Nanobody variants against a subtilisin inhibitor domain-containing protein

The target, a subtilisin inhibitor domain-containing protein from Pseudonocardiaceae (possibly one domain of it): MFRILAATASMLVAAAVPALAESGPEVRLALSVTYYDNTFAVGSLSCSPIGGQHRNPEGACAELYGASGDIAAADREMTRVCPMHYEPVTVRAVGWYGDGIVDYTRTYGNSCVFANSAGQLWNI

The starting binder, a 116-residue nanobody: QLQLVESGGGLVQAGGSMRLSCAASGSISGYIMGWHRQAPGKQRELVAAIIEGITFYDDSVKGRFTISRDNTKNTVYLQMNSLKVEDTAVYYCARYDRDNGYPPYWGQGTQVTVSS

The two are predicted to dock like this:
């Protein structure tokens, strides 16, 4: 009911002011990126409402909604040629998208492929 | 300076259980917390992490390990069940910075040895 601090007042009551509609289902994700050199980034994403520990939660939510929650489909088409060396980058997302459970893992062959094909979800 | 101190490690038979604790000298509330492990000759790897009730696990431990936290005690736990010889490692607690441009705080580690 009442989750805006300015609307702290409370609960469940009279002329309730509806929050602005979000553009899709509720999303809550824990995110991680593990690089080949032991570097490790963690973050989170919230959609409806937009937020989380994320560098661009608005862009990540829009991308995820555009792919109807299919994280693999949200990856970008590469427009650059990358080296073929194997220095893996592994990403994980765990949580939910609407009513669906998310437990996603993908490995990119190296940081060039990751930087040039991974969606905004991984911008943590 | 934040300090993290792991405890609860030791020797255990395969199939056994063990609970690790990580006591922080300061607040962990609002931070992502994790457990990592490093087996001899291997790189340190993520085992489990927790943010606000969402947990995630490496596939090798999923279903066997459980991470939890008690923010009032500034403590993170790792319950390890159905232990295997390949779980033998030094286990490290981490508190991640809110900015991934900065390294996590790491504990000193606690040895877990699983014998067959």
């Amino acid at each position: 009911m009442f989750r805006i601090l300015a609307a702290t007042a409370s609960m469940l009551v009279a002329a309730a002011v509806p929050a602005l509609a979000e553009s899709g289902p509720e999303v809550r994700l824990a995110l991680s990126v593990t690089y080949y050199d032991n570097t490790f980034a963690v973050g989170s994403l919230s959609c409806s409402p937009i937020g989380g520990q994320h560098r661009n939660p608005e862009g990540a939510c829009a991308e995820l909604y555009g792919a109807s929650g299919d994280i693999a489909a949200a990856d970008r088409e590469m427009t650059r040629v990358c080296p073929m060396h194997y220095e893996p980058v592994t990403v994980r997302a765990v949580g939910w998208y609407g009513d669906g459970i998310v437990d996603y893992t993908r490995t990119y062959g190296n940081s060039c492929v990751f930087a040039n094909s991974a969606g905004q979800l991984w911008n943590i | 300076q934040l300090q993290l101190v792991e405890s609860g490690g030791g020797l255990v038979q395969a199939g056994g259980s063990m609970r690790l604790s990580c006591a922080a000298s300061g607040s962990i509330s609002g931070y992502i917390m994790g457990w990592h492990r490093q087996a001899p000759g291997k790189q340190r790897e993520l085992v489990a992490a927790i943010i606000e009730g969402i947990t995630f696990y490496d596939d090798s431990v999923k279903g066997r390990f459980t991470i939890s936290r008690d923010n009032t005690k500034n403590t993170v736990y790792l319950q390890m069940n159905s232990l295997k010889v390949e779980d033998t490692a030094v286990y490290y607690c981490a508190r991640y910075d809110r900015d991934n441009g900065y390294p996590p705080y790491w504990g000193q580690g606690t040895q877990v040895t699983v014998s067959s």

The site lies mostly on the target's strands, taking in Arg28 to Ser32, Phe40 to Ser44, Arg92 and Val94, with loops supplying Gln53, Arg55, Gly95, Trp96 and Ile124. Numbering is sequential along each chain and follows no antibody scheme. All structures and changes in binding here are computed, not measured. Each variant is built on and compared with the template, the best design so far, which at first is the starting binder.

The first variant combines Ile51Pro and Asp58Lys in CDR2, where Ile51 rests on target Ala30 and Asp58 grazes target Arg92. In this binder, the pair is predicted to reduce binding sharply. No reliable bound structure emerges, so contacts cannot explain the loss. Proline may distort the backbone, or lysine may repel Arg92. Neither substitution is kept.

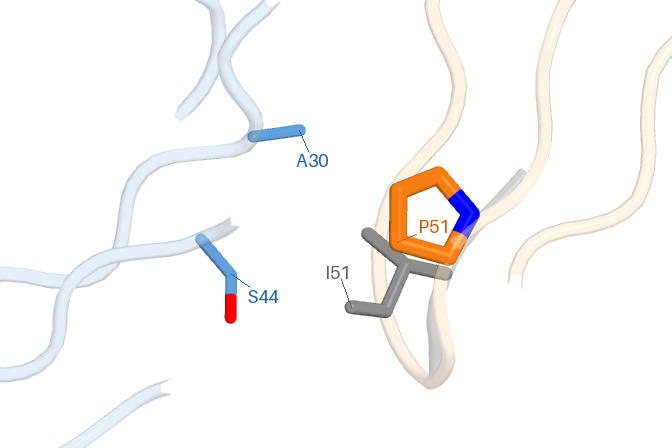
Ile51Pro laid onto the template's pose near target Ala30 and Ser44, with the old side chain gray, the new one orange and target residues blue. In every panel, a dashed line is a polar contact in that particular model; the description keeps to bonds found in a majority of the models.

Phe56Tyr in CDR2 comes with Arg98Tyr in CDR3. Phe56 lies against target Ser32 and Val94, and Arg98 makes a backbone hydrogen bond to target Gln53. Given both substitutions, the binder is expected to bind the target far worse. The complex cannot be modelled with confidence, which leaves the cause open, and the template is unchanged.

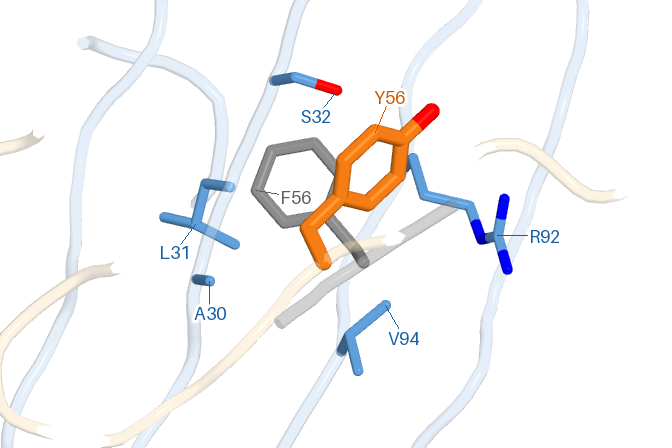
Phe56Tyr with target Ala30, Leu31, Ser32, Arg92 and Val94.

Ile51Thr and Tyr57Glu alter two CDR2 residues, the first touching target Ala30 and the second making a backbone hydrogen bond to target Arg92. Together they improve predicted binding. Thr51 still meets Ala30, while Glu57 only brushes Arg92 in this model. A smaller side chain may fit better at 51, or a negative charge may suit the nearby arginine, but this variant cannot separate the two. Both enter the template.

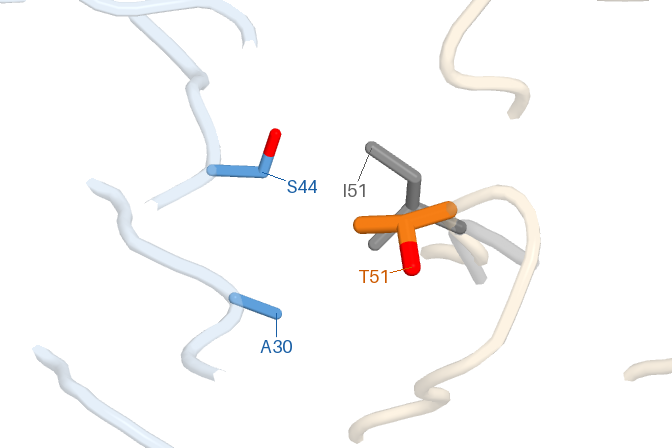
Ile51Thr beside target Ala30 and Ser44.

Asp99Glu lengthens a CDR3 side chain that forms a salt bridge with target Arg55. This variant's engagement with the target is predicted to fade. Glu99 hardly reaches Arg55 and the binder shifts, parting its Ile54, Arg98 and Asn100 from target Gly95, Gln53 and Ala41, respectively. Since the charge is unchanged, the extra methylene probably spoils the geometry. Asp99 stays.

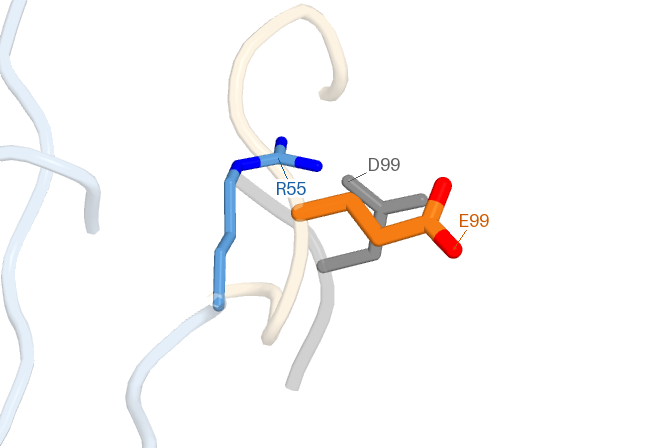
Asp99Glu with target Arg55.

Asp99Gly is paired with Asn100Leu in CDR3. Asp99 bridges to target Arg55, while Asn100 touches target Ala41 and hydrogen-bonds to the backbone of target Val42. In this binder, the substitutions are expected to reduce binding greatly, and they are dropped. There is no dependable pose to inspect, though neither glycine nor leucine has a side chain that could make those polar bonds.

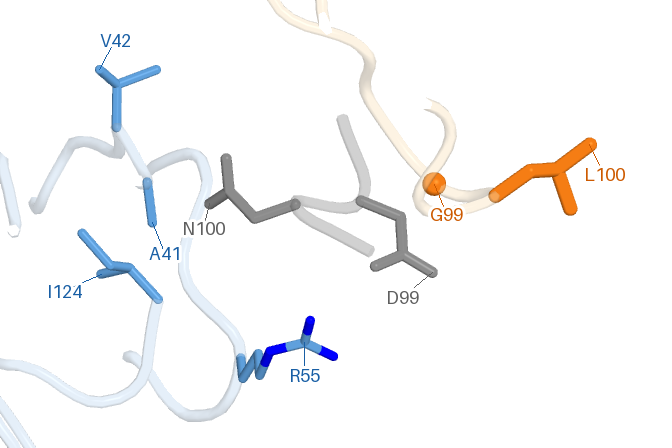
Asp99Gly and Asn100Leu laid onto the template's pose, with target Ala41, Val42, Arg55 and Ile124.

Another variant carries Ile54Leu and Asn100Ser. In CDR2, Ile54 nestles among target Arg28, Leu29, Ala30, Val94, Gly95 and Trp96, while Asn100 meets target Ala41 and Val42. With these changes, the binder is predicted to bind worse. Leu54 loses Ala30 and Val94. Ser100 hydrogen-bonds to target Arg55, but binder Asp99 loses its salt bridge there, and backbone hydrogen bonds from binder Arg44 to target Asn38 and binder Arg98 to target Gln53 disappear. Either substitution could be responsible, and the template stands.

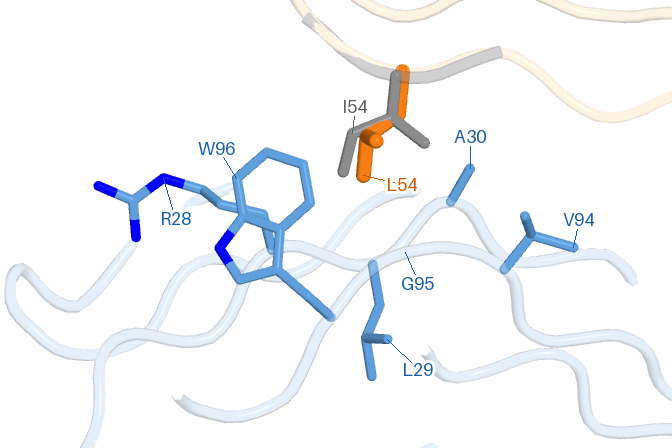
Ile54Leu among target Arg28, Leu29, Ala30, Val94, Gly95 and Trp96.

Phe56Leu removes an aromatic ring that, in the current template, covers target Ala30, Ser32 and Val94. The substitution improves modelled binding. Leu56 keeps Ala30 and Ser32 and reaches target Leu31 and Arg92, although this model lacks the Val94 contact and the one between binder Gln43 and target Asn38. A flexible hydrophobic side chain plausibly settles onto these strands better than a rigid ring. Leu56 joins the template.

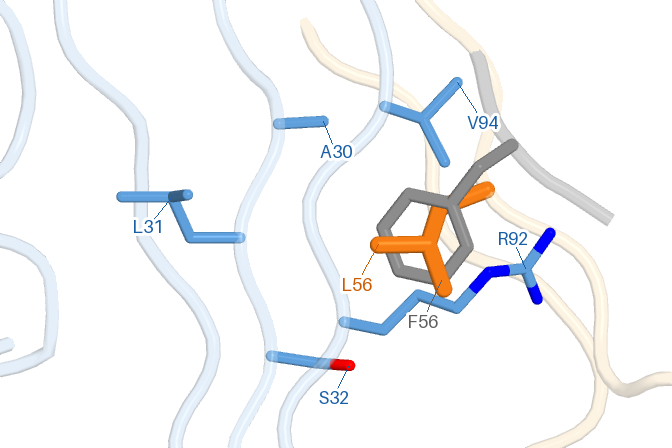
Phe56Leu with target Ala30, Leu31, Ser32, Arg92 and Val94.

Leu56Val shortens that same side chain, which spans target Ala30, Leu31, Ser32 and Arg92. The variant's engagement is expected to fade steeply. Val56 touches Ala30, Arg92 and Val94 but misses Leu31 and Ser32, suggesting that the position needs leucine's reach and shape as well as its hydrophobicity. Leu56 is retained.

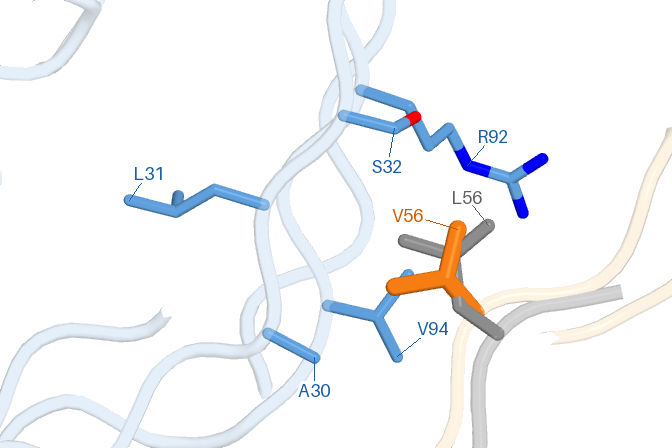
Leu56Val with target Ala30, Leu31, Ser32, Arg92 and Val94.

Ile32Leu in CDR1 accompanies Thr55Gln in CDR2. Ile32 sits against target Val42, Gly43 and Gln53, and Thr55 skims target Val94. In this binder, the pair greatly reduces predicted binding. Leu32 keeps Val42 and Gly43 and trades its packing against Gln53 for a backbone hydrogen bond, while Gln55 remains marginal. Such small differences do not explain so large a loss. Neither change is carried forward.

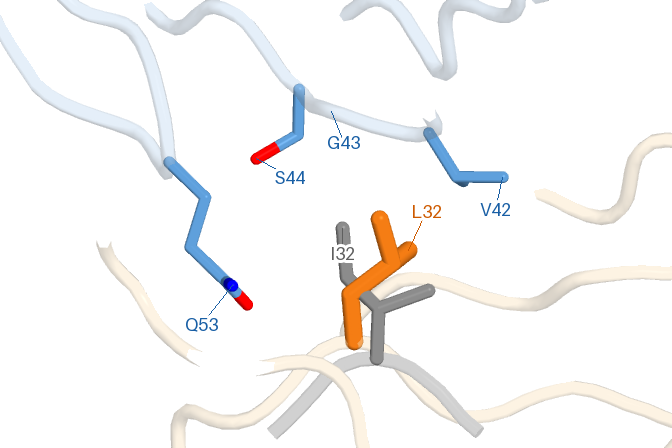
Ile32Leu near target Val42, Gly43, Ser44 and Gln53.

Thr51Tyr and Leu56Ile change two residues that share target Ala30, with Leu56 also touching target Leu31, Ser32 and Arg92. If the binder is given both, it is expected to bind much worse. Tyr51 lies on target Ser44 instead of Ala30, and Ile56 gives up Ser32 and Arg92 for Val94. Binder Tyr96 also loses target Phe40, though binder Ile32 gains a backbone hydrogen bond to target Gln53. Bulk at 51 and altered branching at 56 may both contribute, and both are set aside.

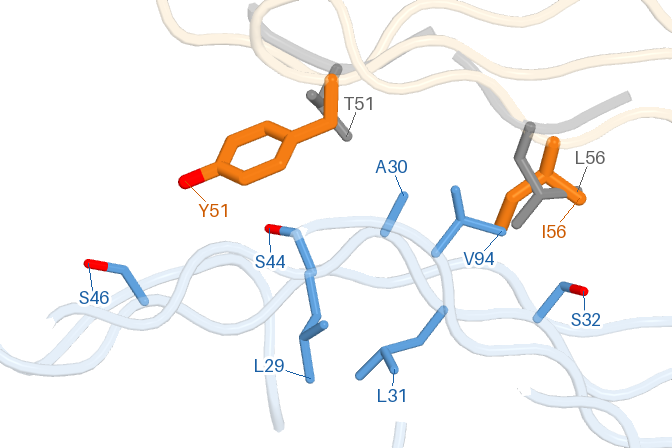
Thr51Tyr and Leu56Ile with target residues including Ala30, Leu31, Ser32, Ser44 and Val94.

Tyr96Asn replaces a CDR3 ring that leans on target Phe40 and Val42. It severely weakens computed binding, and the binder can no longer be placed with confidence. A short polar side chain probably cannot cover this hydrophobic patch, so the template keeps Tyr96.

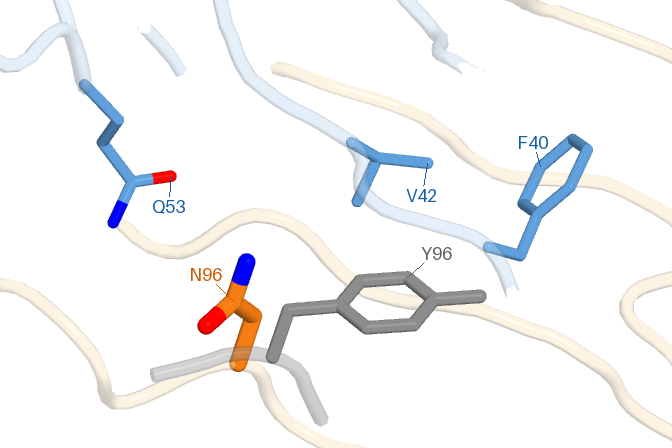
Tyr96Asn with target Phe40, Val42 and Gln53.

Asp97Leu changes the neighbouring residue, which in the template makes a backbone hydrogen bond to target Gln53. This variant's engagement is predicted to decline. The bond survives with leucine, so the contacts offer no explanation, although aspartate may help shape or solvate CDR3. Asp97 remains.

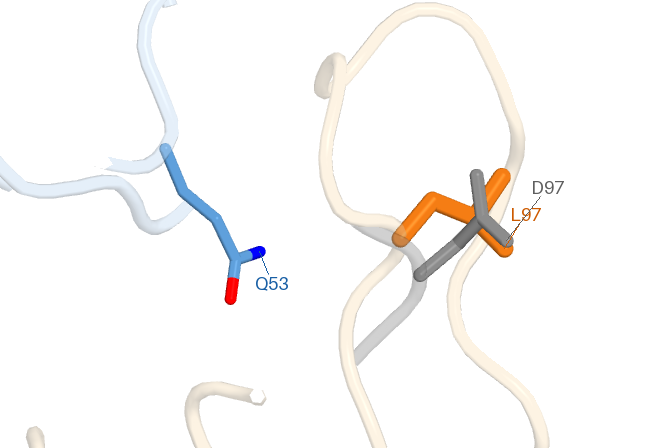
Asp97Leu beside target Gln53.

Thr55Asp is combined with Tyr96Phe. Thr55 makes glancing contact with target Val94, and Tyr96 covers target Phe40 and Val42. In this binder, the combination is predicted to reduce binding heavily and is not kept. Those contacts all persist, leaving the cause unclear. It could be the new charge at 55, the missing hydroxyl at 96, or both.

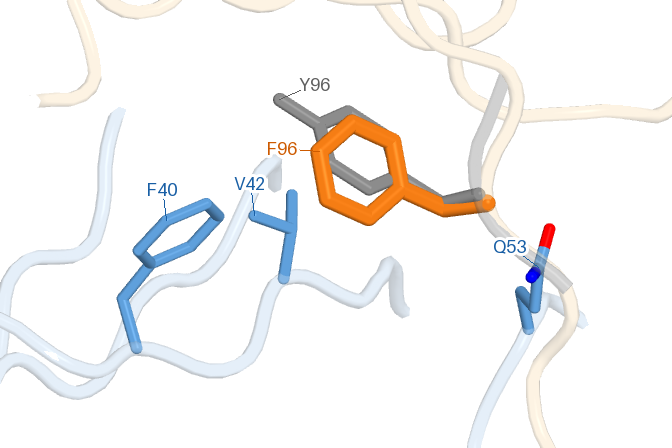
Tyr96Phe with target Phe40, Val42 and Gln53.

Leu56Gln puts an amide where leucine meets target Ala30, Leu31, Ser32 and Arg92. With it, the binder is expected to bind far worse. Gln56 hydrogen-bonds to Ser32 and the Ala30 backbone and touches Arg92 and Val94, but it leaves Leu31, and binder Asp97 loses its bond to target Gln53. The new hydrogen bonds probably fail to repay the cost of stripping water from an amide and giving up hydrophobic packing. Leu56 stays.

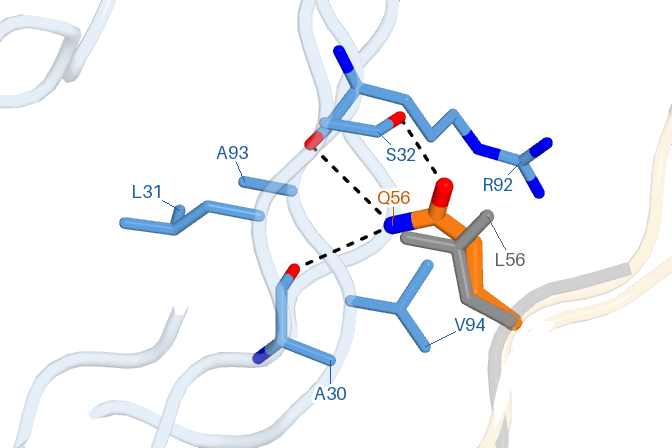
Leu56Gln with target Ala30, Leu31, Ser32, Arg92, Ala93 and Val94.

Pro103Asp alters a CDR3 residue with no consistent target contact. It weakens predicted binding by a wide margin. The new aspartate has no steady partner either, yet the binder shifts and its Asp97 loses the backbone hydrogen bond to target Gln53. Proline restricts the backbone and may hold the loop in a shape that fits the site. It remains in the template.

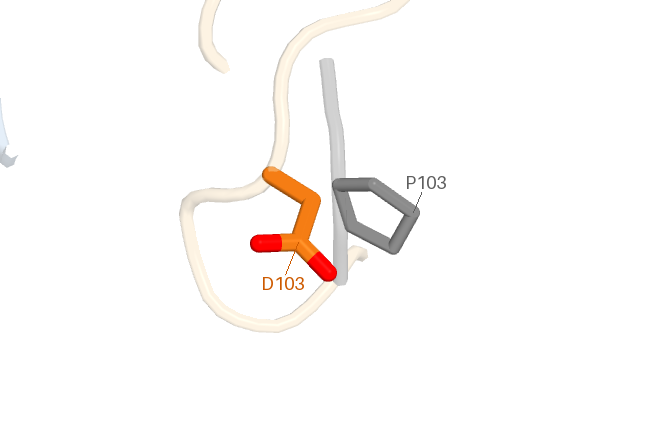
Pro103Asp, with no target residue close enough to be drawn.

Leu56Ile is paired with Glu57Tyr, which restores the starting residue at 57. Leu56 lies across target Ala30, Leu31, Ser32 and Arg92, and in this template Glu57 makes a backbone hydrogen bond to Arg92. The variant's modelled engagement with the target fades. Tyr57 preserves that bond, while Ile56 again exchanges Ser32 and Arg92 for Val94. The altered packing or the lost negative charge could account for the result, and neither substitution is adopted.

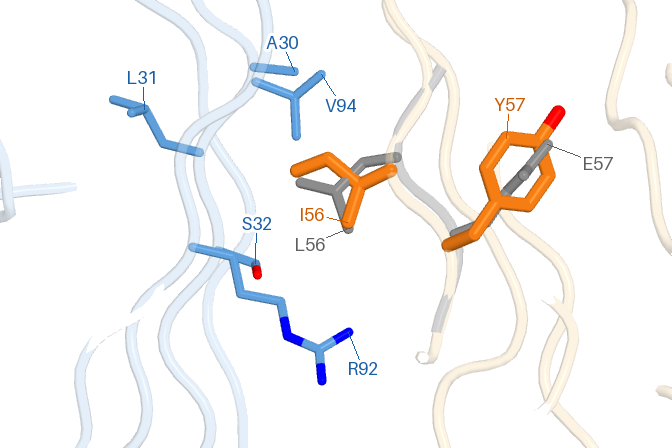
Leu56Ile and Glu57Tyr with target Ala30, Leu31, Ser32, Arg92 and Val94.

Thr55Ala comes with Asn100Ser. Thr55 grazes target Val94, and Asn100 now rests against target Ile124. In this binder, the pair is predicted to boost binding, and both enter the template. Ala55 stays peripheral, while Ser100 hydrogen-bonds to target Arg55 and the backbone of Ile124. Those bonds are a plausible source of the gain, but alanine may contribute, and Ser100 also appeared in a poorer variant alongside Ile54Leu.

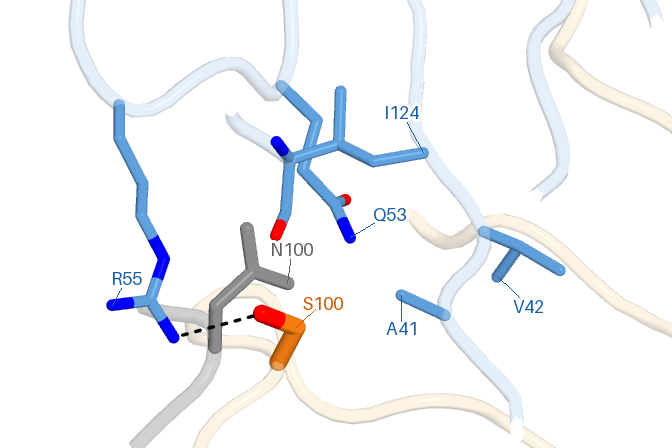
Asn100Ser with target Ala41, Val42, Gln53, Arg55 and Ile124.

Tyr96Arg and Asp97Gln change adjacent CDR3 residues, one covering target Phe40 and Val42 and the other making a backbone hydrogen bond to target Gln53. Given both, the binder is expected to bind far worse, and neither is kept. No trustworthy pose results. A charged side chain probably suits the hydrophobic patch poorly, though losing Asp97 may also matter.

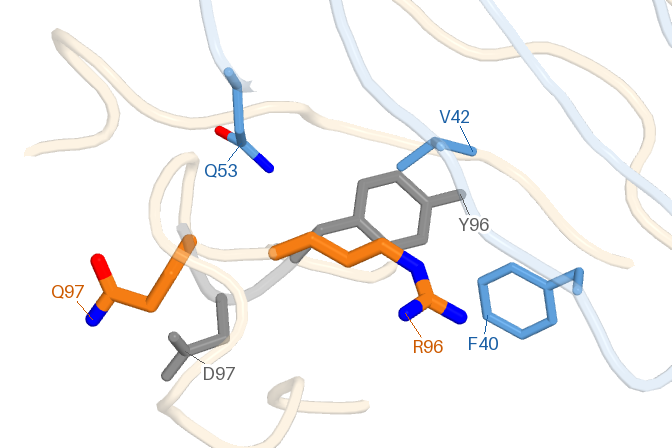
Tyr96Arg and Asp97Gln laid onto the template's pose, with target Phe40, Val42 and Gln53.

Ile54Leu on its own moves a branch in the side chain lying among target Arg28 to Ala30 and Val94 to Trp96. It greatly weakens modelled binding and is not kept. As before, leucine loses Ala30 and Val94, suggesting that isoleucine's branch near the backbone fills space that leucine leaves empty. This substitution may therefore also explain the loss when it was paired with Asn100Ser.

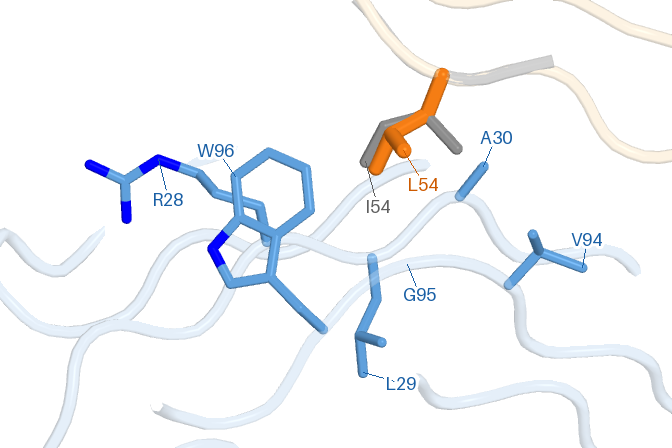
Ile54Leu with target Arg28, Leu29, Ala30, Val94, Gly95 and Trp96.

The best design overall carries Ile51Thr, Thr55Ala, Phe56Leu, Tyr57Glu and Asn100Ser, and is predicted to bind far better than the starting binder, with a confidently modelled interface. Its sequence is: QLQLVESGGGLVQAGGSMRLSCAASGSISGYIMGWHRQAPGKQRELVAAITEGIALEDDSVKGRFTISRDNTKNTVYLQMNSLKVEDTAVYYCARYDRDSGYPPYWGQGTQVTVSS

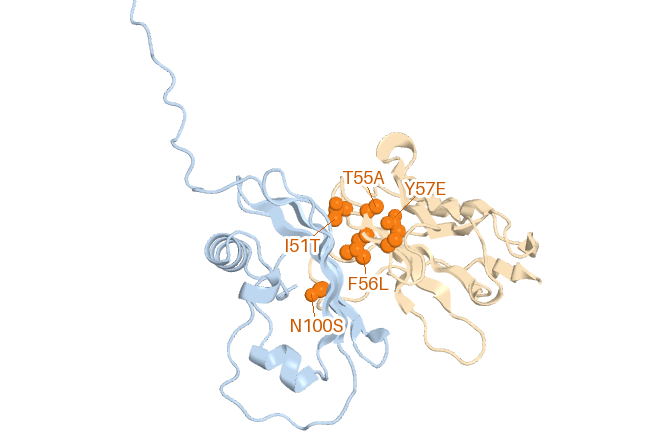
The whole final complex, with the target pale blue, the binder pale orange and side chains that differ from the start as orange spheres.

Against this target, the predictions favor closely fitted aliphatic side chains in CDR2 over the strands bearing target Ala30 and Val94. Binder position 54 prefers isoleucine to leucine, and position 56 prefers leucine to phenylalanine, valine or glutamine. A second hydrophobic patch, at target Phe40 and Val42, is covered by binder Tyr96 with help from Ile32 and framework His36 and Trp106.

Around these patches, the predictions favor short polar side chains in CDR3: Asp97 beside target Gln53, aspartate over glutamate at 99, and Ser100 reaching target Arg55 and Ile124. Binder Glu57 makes a backbone hydrogen bond to target Arg92, and framework Asp59 and Lys62 form salt bridges with target Arg92 and Asp103, respectively, although Lys62 also sits near the like charge of Arg92. Support for Thr51 with Glu57, and for Ala55 with Ser100, applies to each pair as a whole.

The predictions argue against changing the branching at binder position 54, putting a short or polar residue at 56, replacing the ring at 96 with asparagine, putting leucine at 97, or swapping Pro103 for aspartate even though it does not consistently touch the target. Proline or tyrosine at 51, leucine at 32 and isoleucine at 56 also merit caution, though each appears only alongside another substitution.